Designing a nanobody against a bacterial L-dopachrome isomerase

This site on a bacterial L-dopachrome isomerase poses a problem of mixed chemistry. Its helices display alanines, leucines and a phenylalanine among charged glutamate, lysine and arginine side chains. A binder must cover nonpolar surface without stripping water from polar groups and leaving them unpaired. All structures and binding effects described here come from computation, not experiment.

Target sequence: MPFIKVETNVTVPDESGCLRKLSALAAELLGKPESYVLAELESGKRLLFGGSADPAAFVTLDSIGLPETRTPELSAALCGFLNRELGIPADRVYIAFGDIERHLFGWDGGTF

Starting nanobody: QWQLVESGGGLVQAGGSLRLSCTASGFTHRIYLTGWYRQTAGNEREWVAFIFDSGVTAYADSVKGRFTISRDNAKNTVYLQMNSLKPEDTAVYYCATLAEIDSRTGKLKFYWGQGTPVTVSS

Predicted complex (target, then binder):
Amino acid sequence: MPFIKVETNVTVPDESGCLRKLSALAAELLGKPESYVLAELESGKRLLFGGSADPAAFVTLDSIGLPETRTPELSAALCGFLNRELGIPADRVYIAFGDIERHLFGWDGGTF
Amino acid sequence: QWQLVESGGGLVQAGGSLRLSCTASGFTHRIYLTGWYRQTAGNEREWVAFIFDSGVTAYADSVKGRFTISRDNAKNTVYLQMNSLKPEDTAVYYCATLAEIDSRTGKLKFYWGQGTPVTVSS
Repeated sequence: MPFIKVETNVTVPDESGCLRKLSALAAELLGKPESYVLAELESGKRLLFGGSADPAAFVTLDSIGLPETRTPELSAALCGFLNRELGIPADRVYIAFGDIERHLFGWDGGTF
Repeated sequence: QWQLVESGGGLVQAGGSLRLSCTASGFTHRIYLTGWYRQTAGNEREWVAFIFDSGVTAYADSVKGRFTISRDNAKNTVYLQMNSLKPEDTAVYYCATLAEIDSRTGKLKFYWGQGTPVTVSS
């Protein structure tokens, strides 16, 4: 049930490859089947971080039962991924973590 | 065949130091990070530290200032230097690596070592 989105001003040479890695990463970090992961990559955005157009990203990671005590670990792993794949420095990444209640998350015409 | 082999665990007095090693072999695809987790009986594994392929490091709050993670690329080995050890650091320490399953798809997976026990006595 994870949703992960990356918005970045970086142009991504292999967007499909990056997206597949992002999907797998979300599954591995949260210990959930990848079949439940929805991943989104938005590259080439106009972003300023601290007034600078240097490489930056905004990450959304939402899940039912998001482990709030693990968010430092999750932040570190996501930043490492973005640095390795896209060259984005960790201090130019914001991450929003969302713990979603089951009845507020819909799928297949119902809720979880 | 890939391997992650931990070593350096043992018994140490509170306030002492240990250095754990994790040697990787047989990984033929991109490695993103290597790190350490620890686990006490009946509890989930707890993250300790990461070192990224870039050399950047990150630490859990409970170990910042006391533990240092480092890498020797010539030996394919990651170290965890543990100083000022406390009884609450007693755990089995696991090496973990986030790496590609194969280069074509780029799918990622965590790979785990067998663990090395650390006991910190008061």

Numbering is sequential along each chain, with no antibody scheme. At the start, the nanobody's framework residues Y37 and W47 and its CDR2 residues F50 and F52 lie along target residues P72 to G80. CDR1 sits near target R84 and E85, while CDR3 reaches target K21, L25, E28 and L29. Each trial mutates the baseline, the best nanobody so far, and is compared with it.

1. Y32K/D53Q greatly reduces predicted binding. In the baseline, Y32 of CDR1 rests against target F81, R84 and E85 and hydrogen bonds to E85, while D53 of CDR2 forms a salt bridge with target R84. The variant cannot be placed reliably, so its contacts are unknown. Removing an aromatic ring and an acid while adding positive charge near an arginine is a plausible cause.

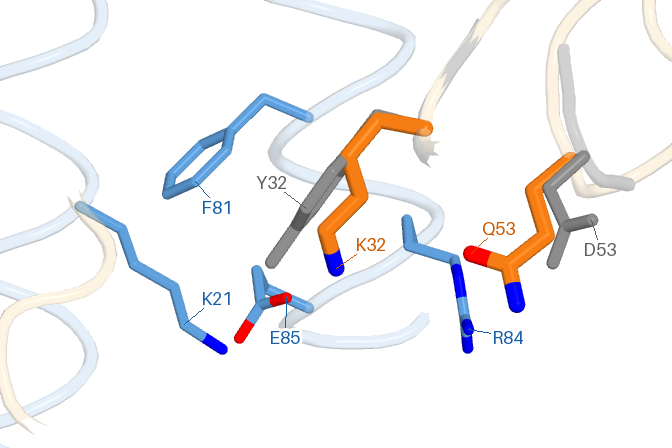
Y32K/D53Q overlaid on the baseline pose near target K21, F81, R84 and E85, with old side chains gray, new ones orange and target residues blue. In every panel, a dashed line is a polar contact in that particular model; the text goes by what most predictions agree on, which may be fewer bonds.

2. With Y32R/D53T, predicted binding is again sharply reduced, and no dependable pose emerges. Threonine cannot replace the salt bridge to target R84, and the new arginine may repel that same residue. The two effects cannot be separated here.

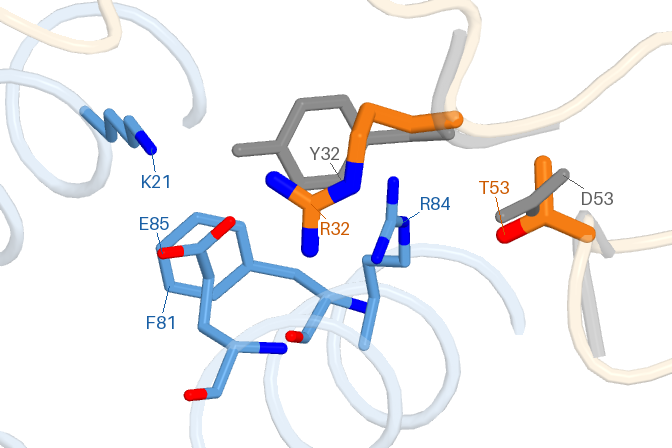
Y32R/D53T overlaid on the baseline pose near target K21, F81, R84 and E85.

3. F50N causes a large reduction in predicted binding. F50 in CDR2 covers target E73, A76 and A77, where the short alanine side chains let a ring approach the helix closely. The variant's pose is uncertain, but a small polar amide probably makes a poor cover for this patch.

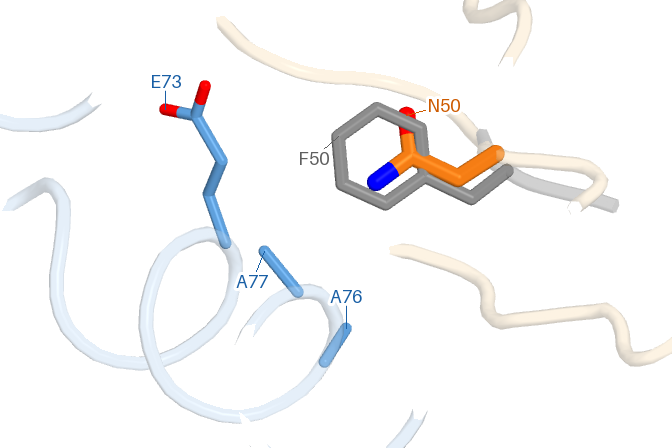
F50N with target E73, A76 and A77.

4. K109N leaves predicted binding essentially unchanged. K109 in CDR3 lies against target E28, whereas asparagine only grazes it. Packing also lapses between nanobody Y32, L33 and F52 and target E85, A77 and A76, respectively. These contacts appear to contribute little, and the mutation is not kept.

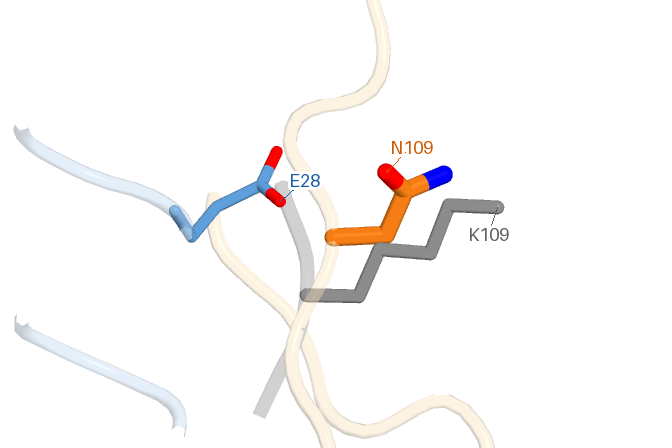
K109N beside target E28.

5. After F50K, predicted binding is greatly reduced. The ring that covers target E73, A76 and A77 is gone, and the complex cannot be modelled with confidence. Lysine could in principle pair with the glutamate, but burying its charge over the alanines probably costs more than pairing would return.

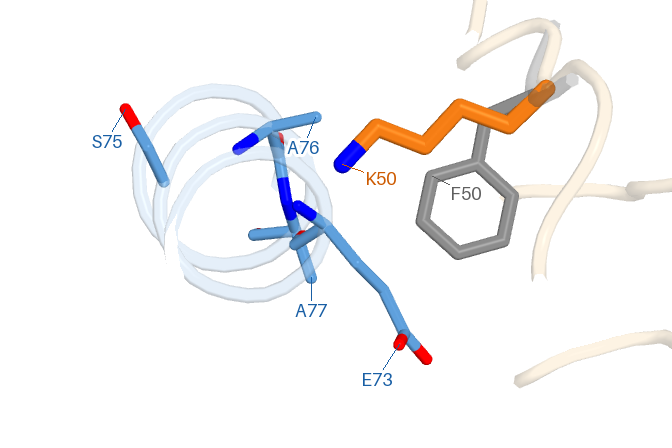
F50K overlaid on the baseline pose near target E73, S75, A76 and A77.

6. F52Y/L108Y strongly reduces predicted binding. F52 in CDR2 sits on target A76, A77 and G80; tyrosine hydrogen bonds to the backbone of both alanines but loses the packing against A77. In CDR3, the change at 108 keeps target F81 and trades L25 for K21. Nanobody Y32 also loses its hold on target E85, and nanobody L33 leaves target A77. The new hydrogen bonds seem not to repay the disturbed fit, though either mutation could be responsible.

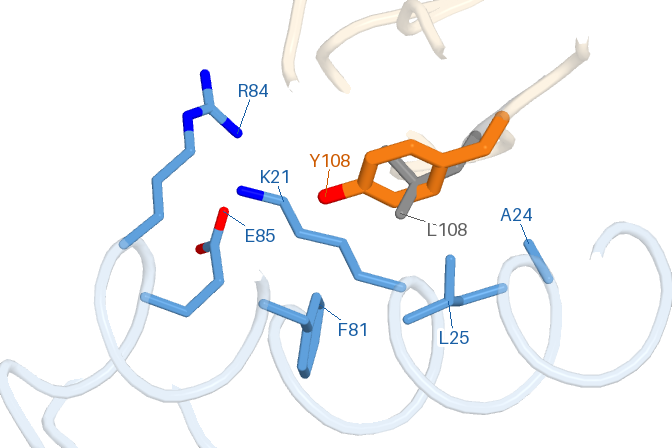
L108Y among target K21, A24, L25, F81, R84 and E85.

7. K109D reduces predicted binding. Where lysine lay against target E28, aspartate now puts a negative charge close to it. Since neutral asparagine is tolerated here, repulsion is a likelier explanation than loss of the lysine.

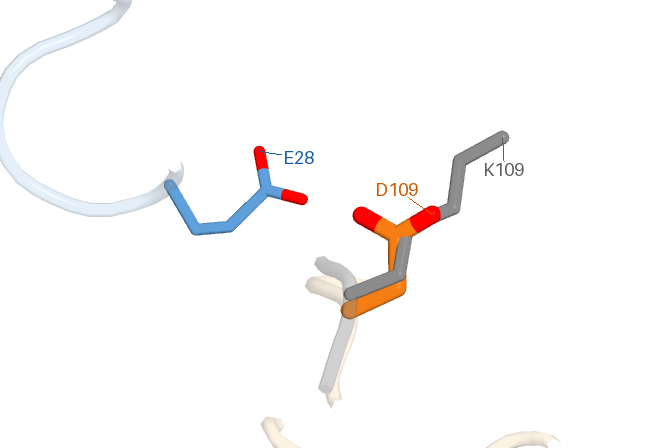
K109D beside target E28.

8. For F50Y, predicted binding is about the same. Tyrosine covers target E73, A76 and A77 just as phenylalanine does, suggesting that the ring does the work and the hydroxyl is merely accommodated. The baseline retains F50.

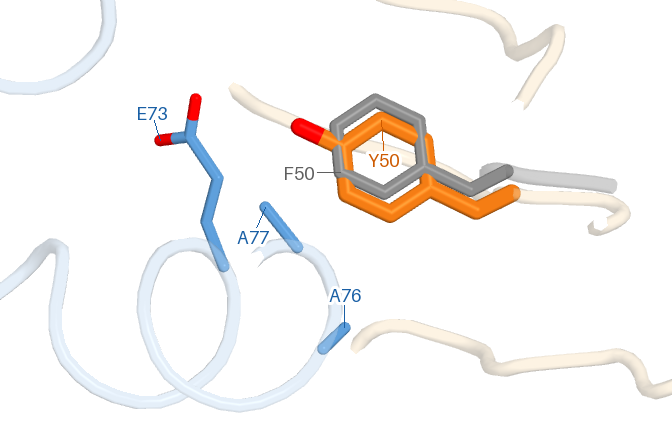
F50Y with target E73, A76 and A77.

9. F50R leaves predicted binding greatly reduced, and the variant has no trustworthy pose. As with lysine, a possible attraction to target E73 apparently cannot replace an aromatic ring over target A76 and A77. The starting nanobody is still the baseline.

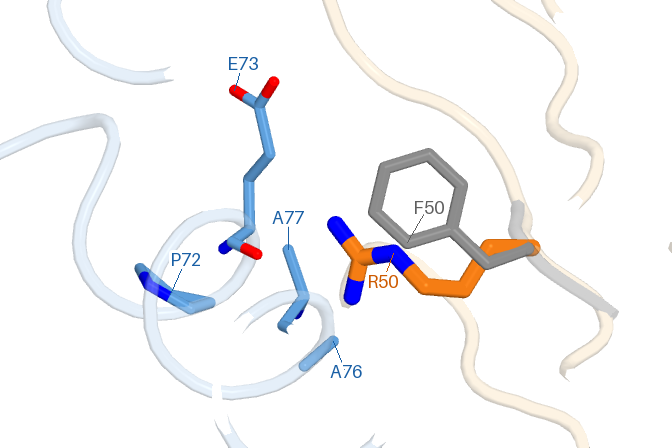
F50R overlaid on the baseline pose near target P72, E73, A76 and A77.

10. S54N greatly improves predicted binding. Serine at this CDR2 position scarcely reaches target N83, while the longer asparagine hydrogen bonds to it. Amides suit each other because each can both donate and accept, and this bond probably underlies the gain. Elsewhere, nanobody L108 picks up target A24. Nanobody R30 loses its packing on target R84 and its salt bridge to target E85, and nanobody Y32 stops packing against that glutamate. This variant becomes the baseline.

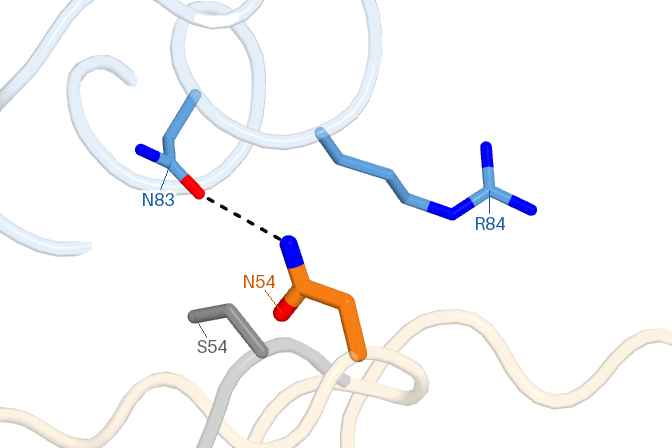
S54N with target N83 and R84.

11. With A58F/R104V, predicted binding is improved. A58 in CDR2 only brushes target A76, but phenylalanine spreads across target A76, C79, G80 and A90, a patch of small residues suited to a broad ring. Nanobody F52 and N54 also gain packing on target R84 in the case of N54, and on target A77 in the case of F52. In CDR3, position 104 keeps its backbone hydrogen bond to target R20. The contacts point to F58, although this trial cannot apportion the gain. Both mutations are carried forward.

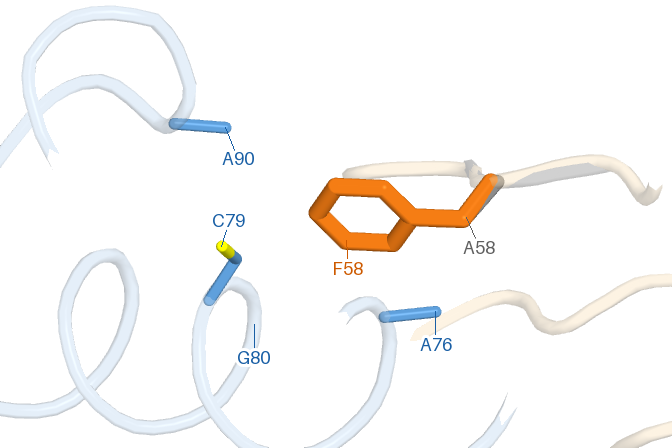
A58F with target A76, C79, G80 and A90.

12. R30W makes no appreciable difference to predicted binding. R30 in CDR1 holds a positive charge near target R84; tryptophan removes that charge but makes only glancing contact. A large ring presumably adds little unless it has a surface to lie on. The baseline stands.

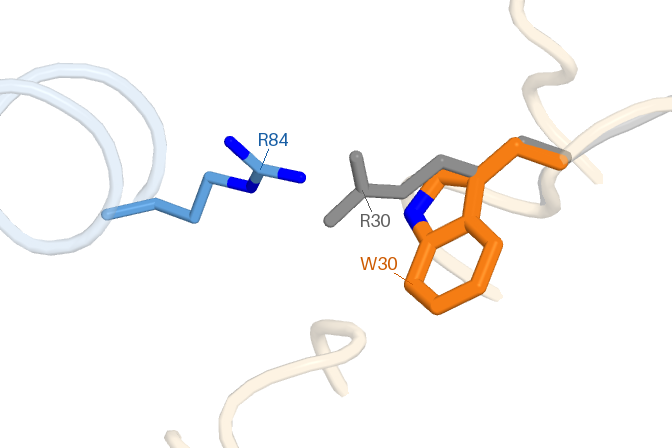
R30W beside target R84.

13. Following K109R, predicted binding is effectively unchanged. In the current baseline, K109 hardly meets target E28, and arginine does no more. Exchanging one positive side chain for another seems immaterial at so loose a contact, and lysine stays.

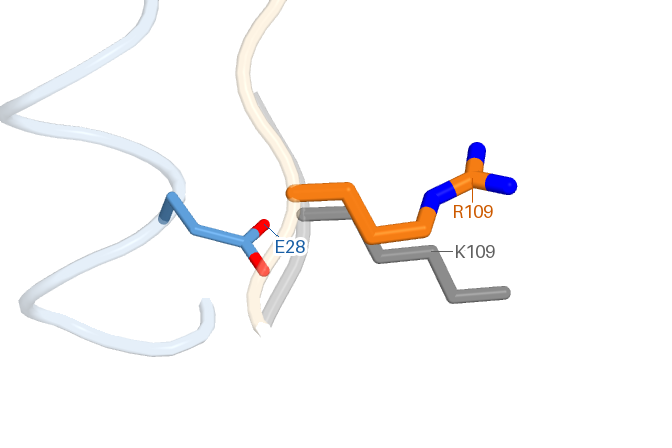
K109R beside target E28.

14. F58V reduces predicted binding. Valine still meets target A76 but falls short of C79, G80 and A90. Nanobody F50, F52 and N54 lose packing on target E73, A77 and R84, respectively. Nanobody R30 regains its starting contacts, including the salt bridge to target E85, without making up the loss. Because nanobody V104 is held constant, this trial isolates position 58 and supports the value of its ring.

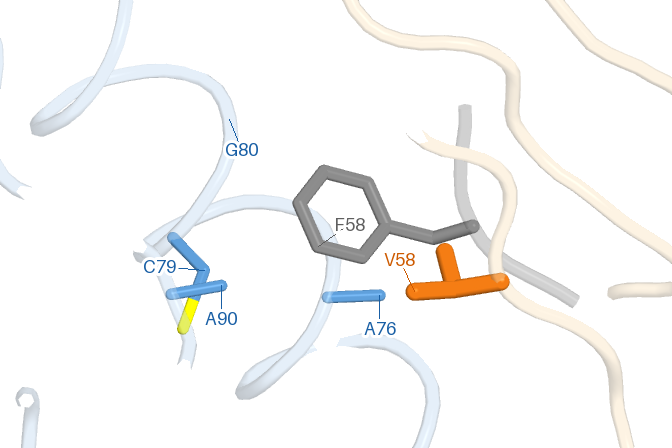
F58V with target A76, C79, G80 and A90.

15. Y32I/L108W leaves predicted binding about level. Isoleucine stays against target R84 but cannot hydrogen bond to target E85. Tryptophan keeps target L25, gives up A24 and adds K21 and F81. The mutations may each be neutral, or a loss may offset a gain. Neither is kept.

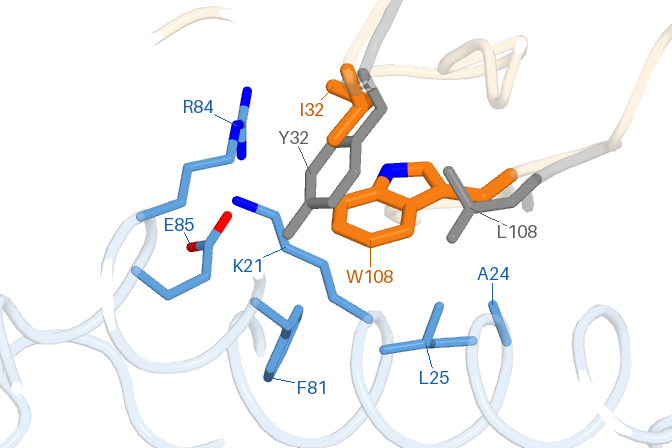
Y32I/L108W among target K21, A24, L25, F81, R84 and E85.

16. With Y32F, predicted binding is practically unchanged. The ring remains on target R84 and gains target F81, while the hydrogen bond to target E85 disappears and nanobody N54 stops packing on target R84. The hydroxyl therefore looks dispensable, perhaps because the new packing compensates. Y32 remains in the baseline.

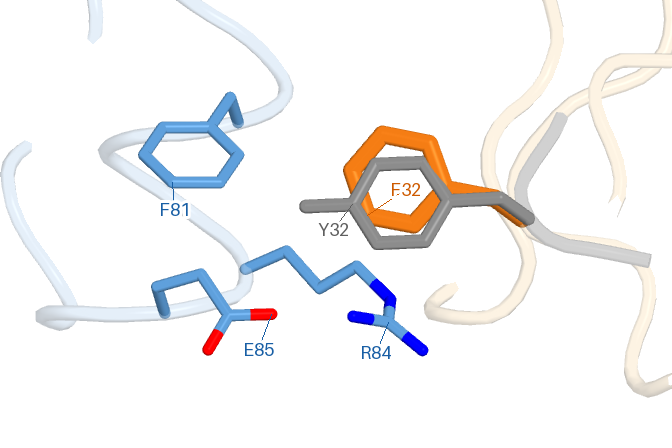
Y32F with target F81, R84 and E85.

17. F50N/F58L severely reduces predicted binding. Asparagine loses target E73 and only skims A76 and A77, while leucine retains just target A76 from the patch that F58 covers. A new hydrogen bond from framework E44 to target T69 does not compensate. Since F50N alone is very damaging on the earlier baseline, leucine's share of the loss is unclear.

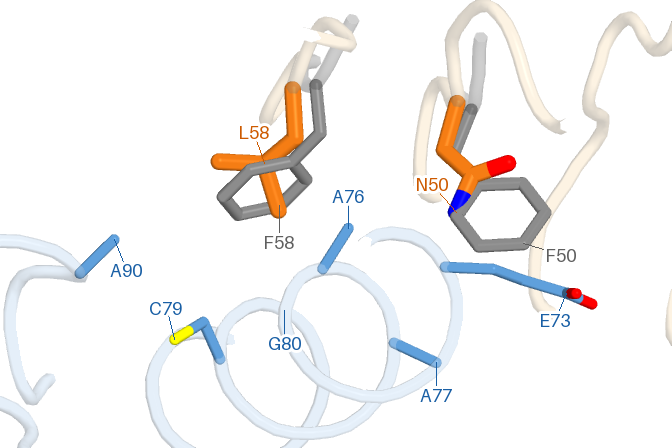
F50N/F58L with target E73, A76, A77, C79, G80 and A90.

18. For F58A/F110R, predicted binding is reduced. Alanine uncovers target C79, G80 and A90 and barely reaches A76. In CDR3, F110 lies against target E28 and L29, with a backbone hydrogen bond to E28. Arginine replaces these contacts with a salt bridge to target E28, but also approaches the positive target R70. Lost packing at 58 could account for the result, so the effect of F110R alone is unknown.

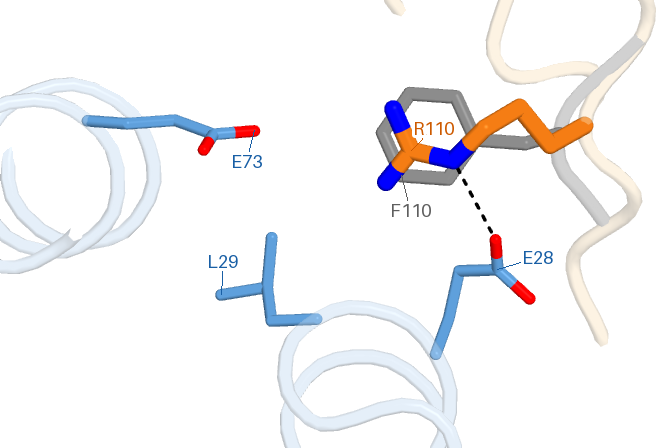
F110R with target E28, L29 and E73.

The best design is the trial 11 variant, which carries S54N/A58F/R104V. Its predicted binding is greatly improved over the start, and its interface is modelled with confidence.

Final nanobody: QWQLVESGGGLVQAGGSLRLSCTASGFTHRIYLTGWYRQTAGNEREWVAFIFDNGVTFYADSVKGRFTISRDNAKNTVYLQMNSLKPEDTAVYYCATLAEIDSVTGKLKFYWGQGTPVTVSS

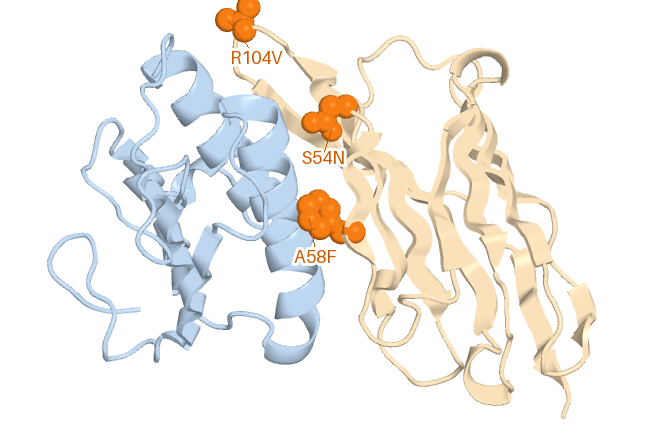
The final complex, with the target pale blue, the nanobody pale orange and the S54N/A58F/R104V side chains as orange spheres.

The predictions favor a binder that lays aromatic rings over the small target residues A76, A77, C79, G80 and A90. CDR2 supplies these through phenylalanine or tyrosine at 50 and phenylalanine at 52 and 58, with framework W47 alongside. Around this patch, the preferred design offers matched polar partners: asparagine at 54 for target N83, aspartate at 53 for target R84 and tyrosine at 37 for target E73. Its CDR3 residues L108 and F110 cover target A24, L25 and L29. The evidence is firmest for nanobody positions 50, 54 and 58, each tested by a single mutation, while 30, 32 and 109 show some latitude.

The predictions argue against a small polar or positively charged side chain at nanobody position 50, a smaller one at 58, and an acid at 109 beside target E28. They also disfavor positive charge at 32 combined with loss of the acid at 53, and tyrosines at 52 and 108 together. On this surface, a new hydrogen bond appears most useful when it is added at the rim and leaves the central aromatic packing largely intact.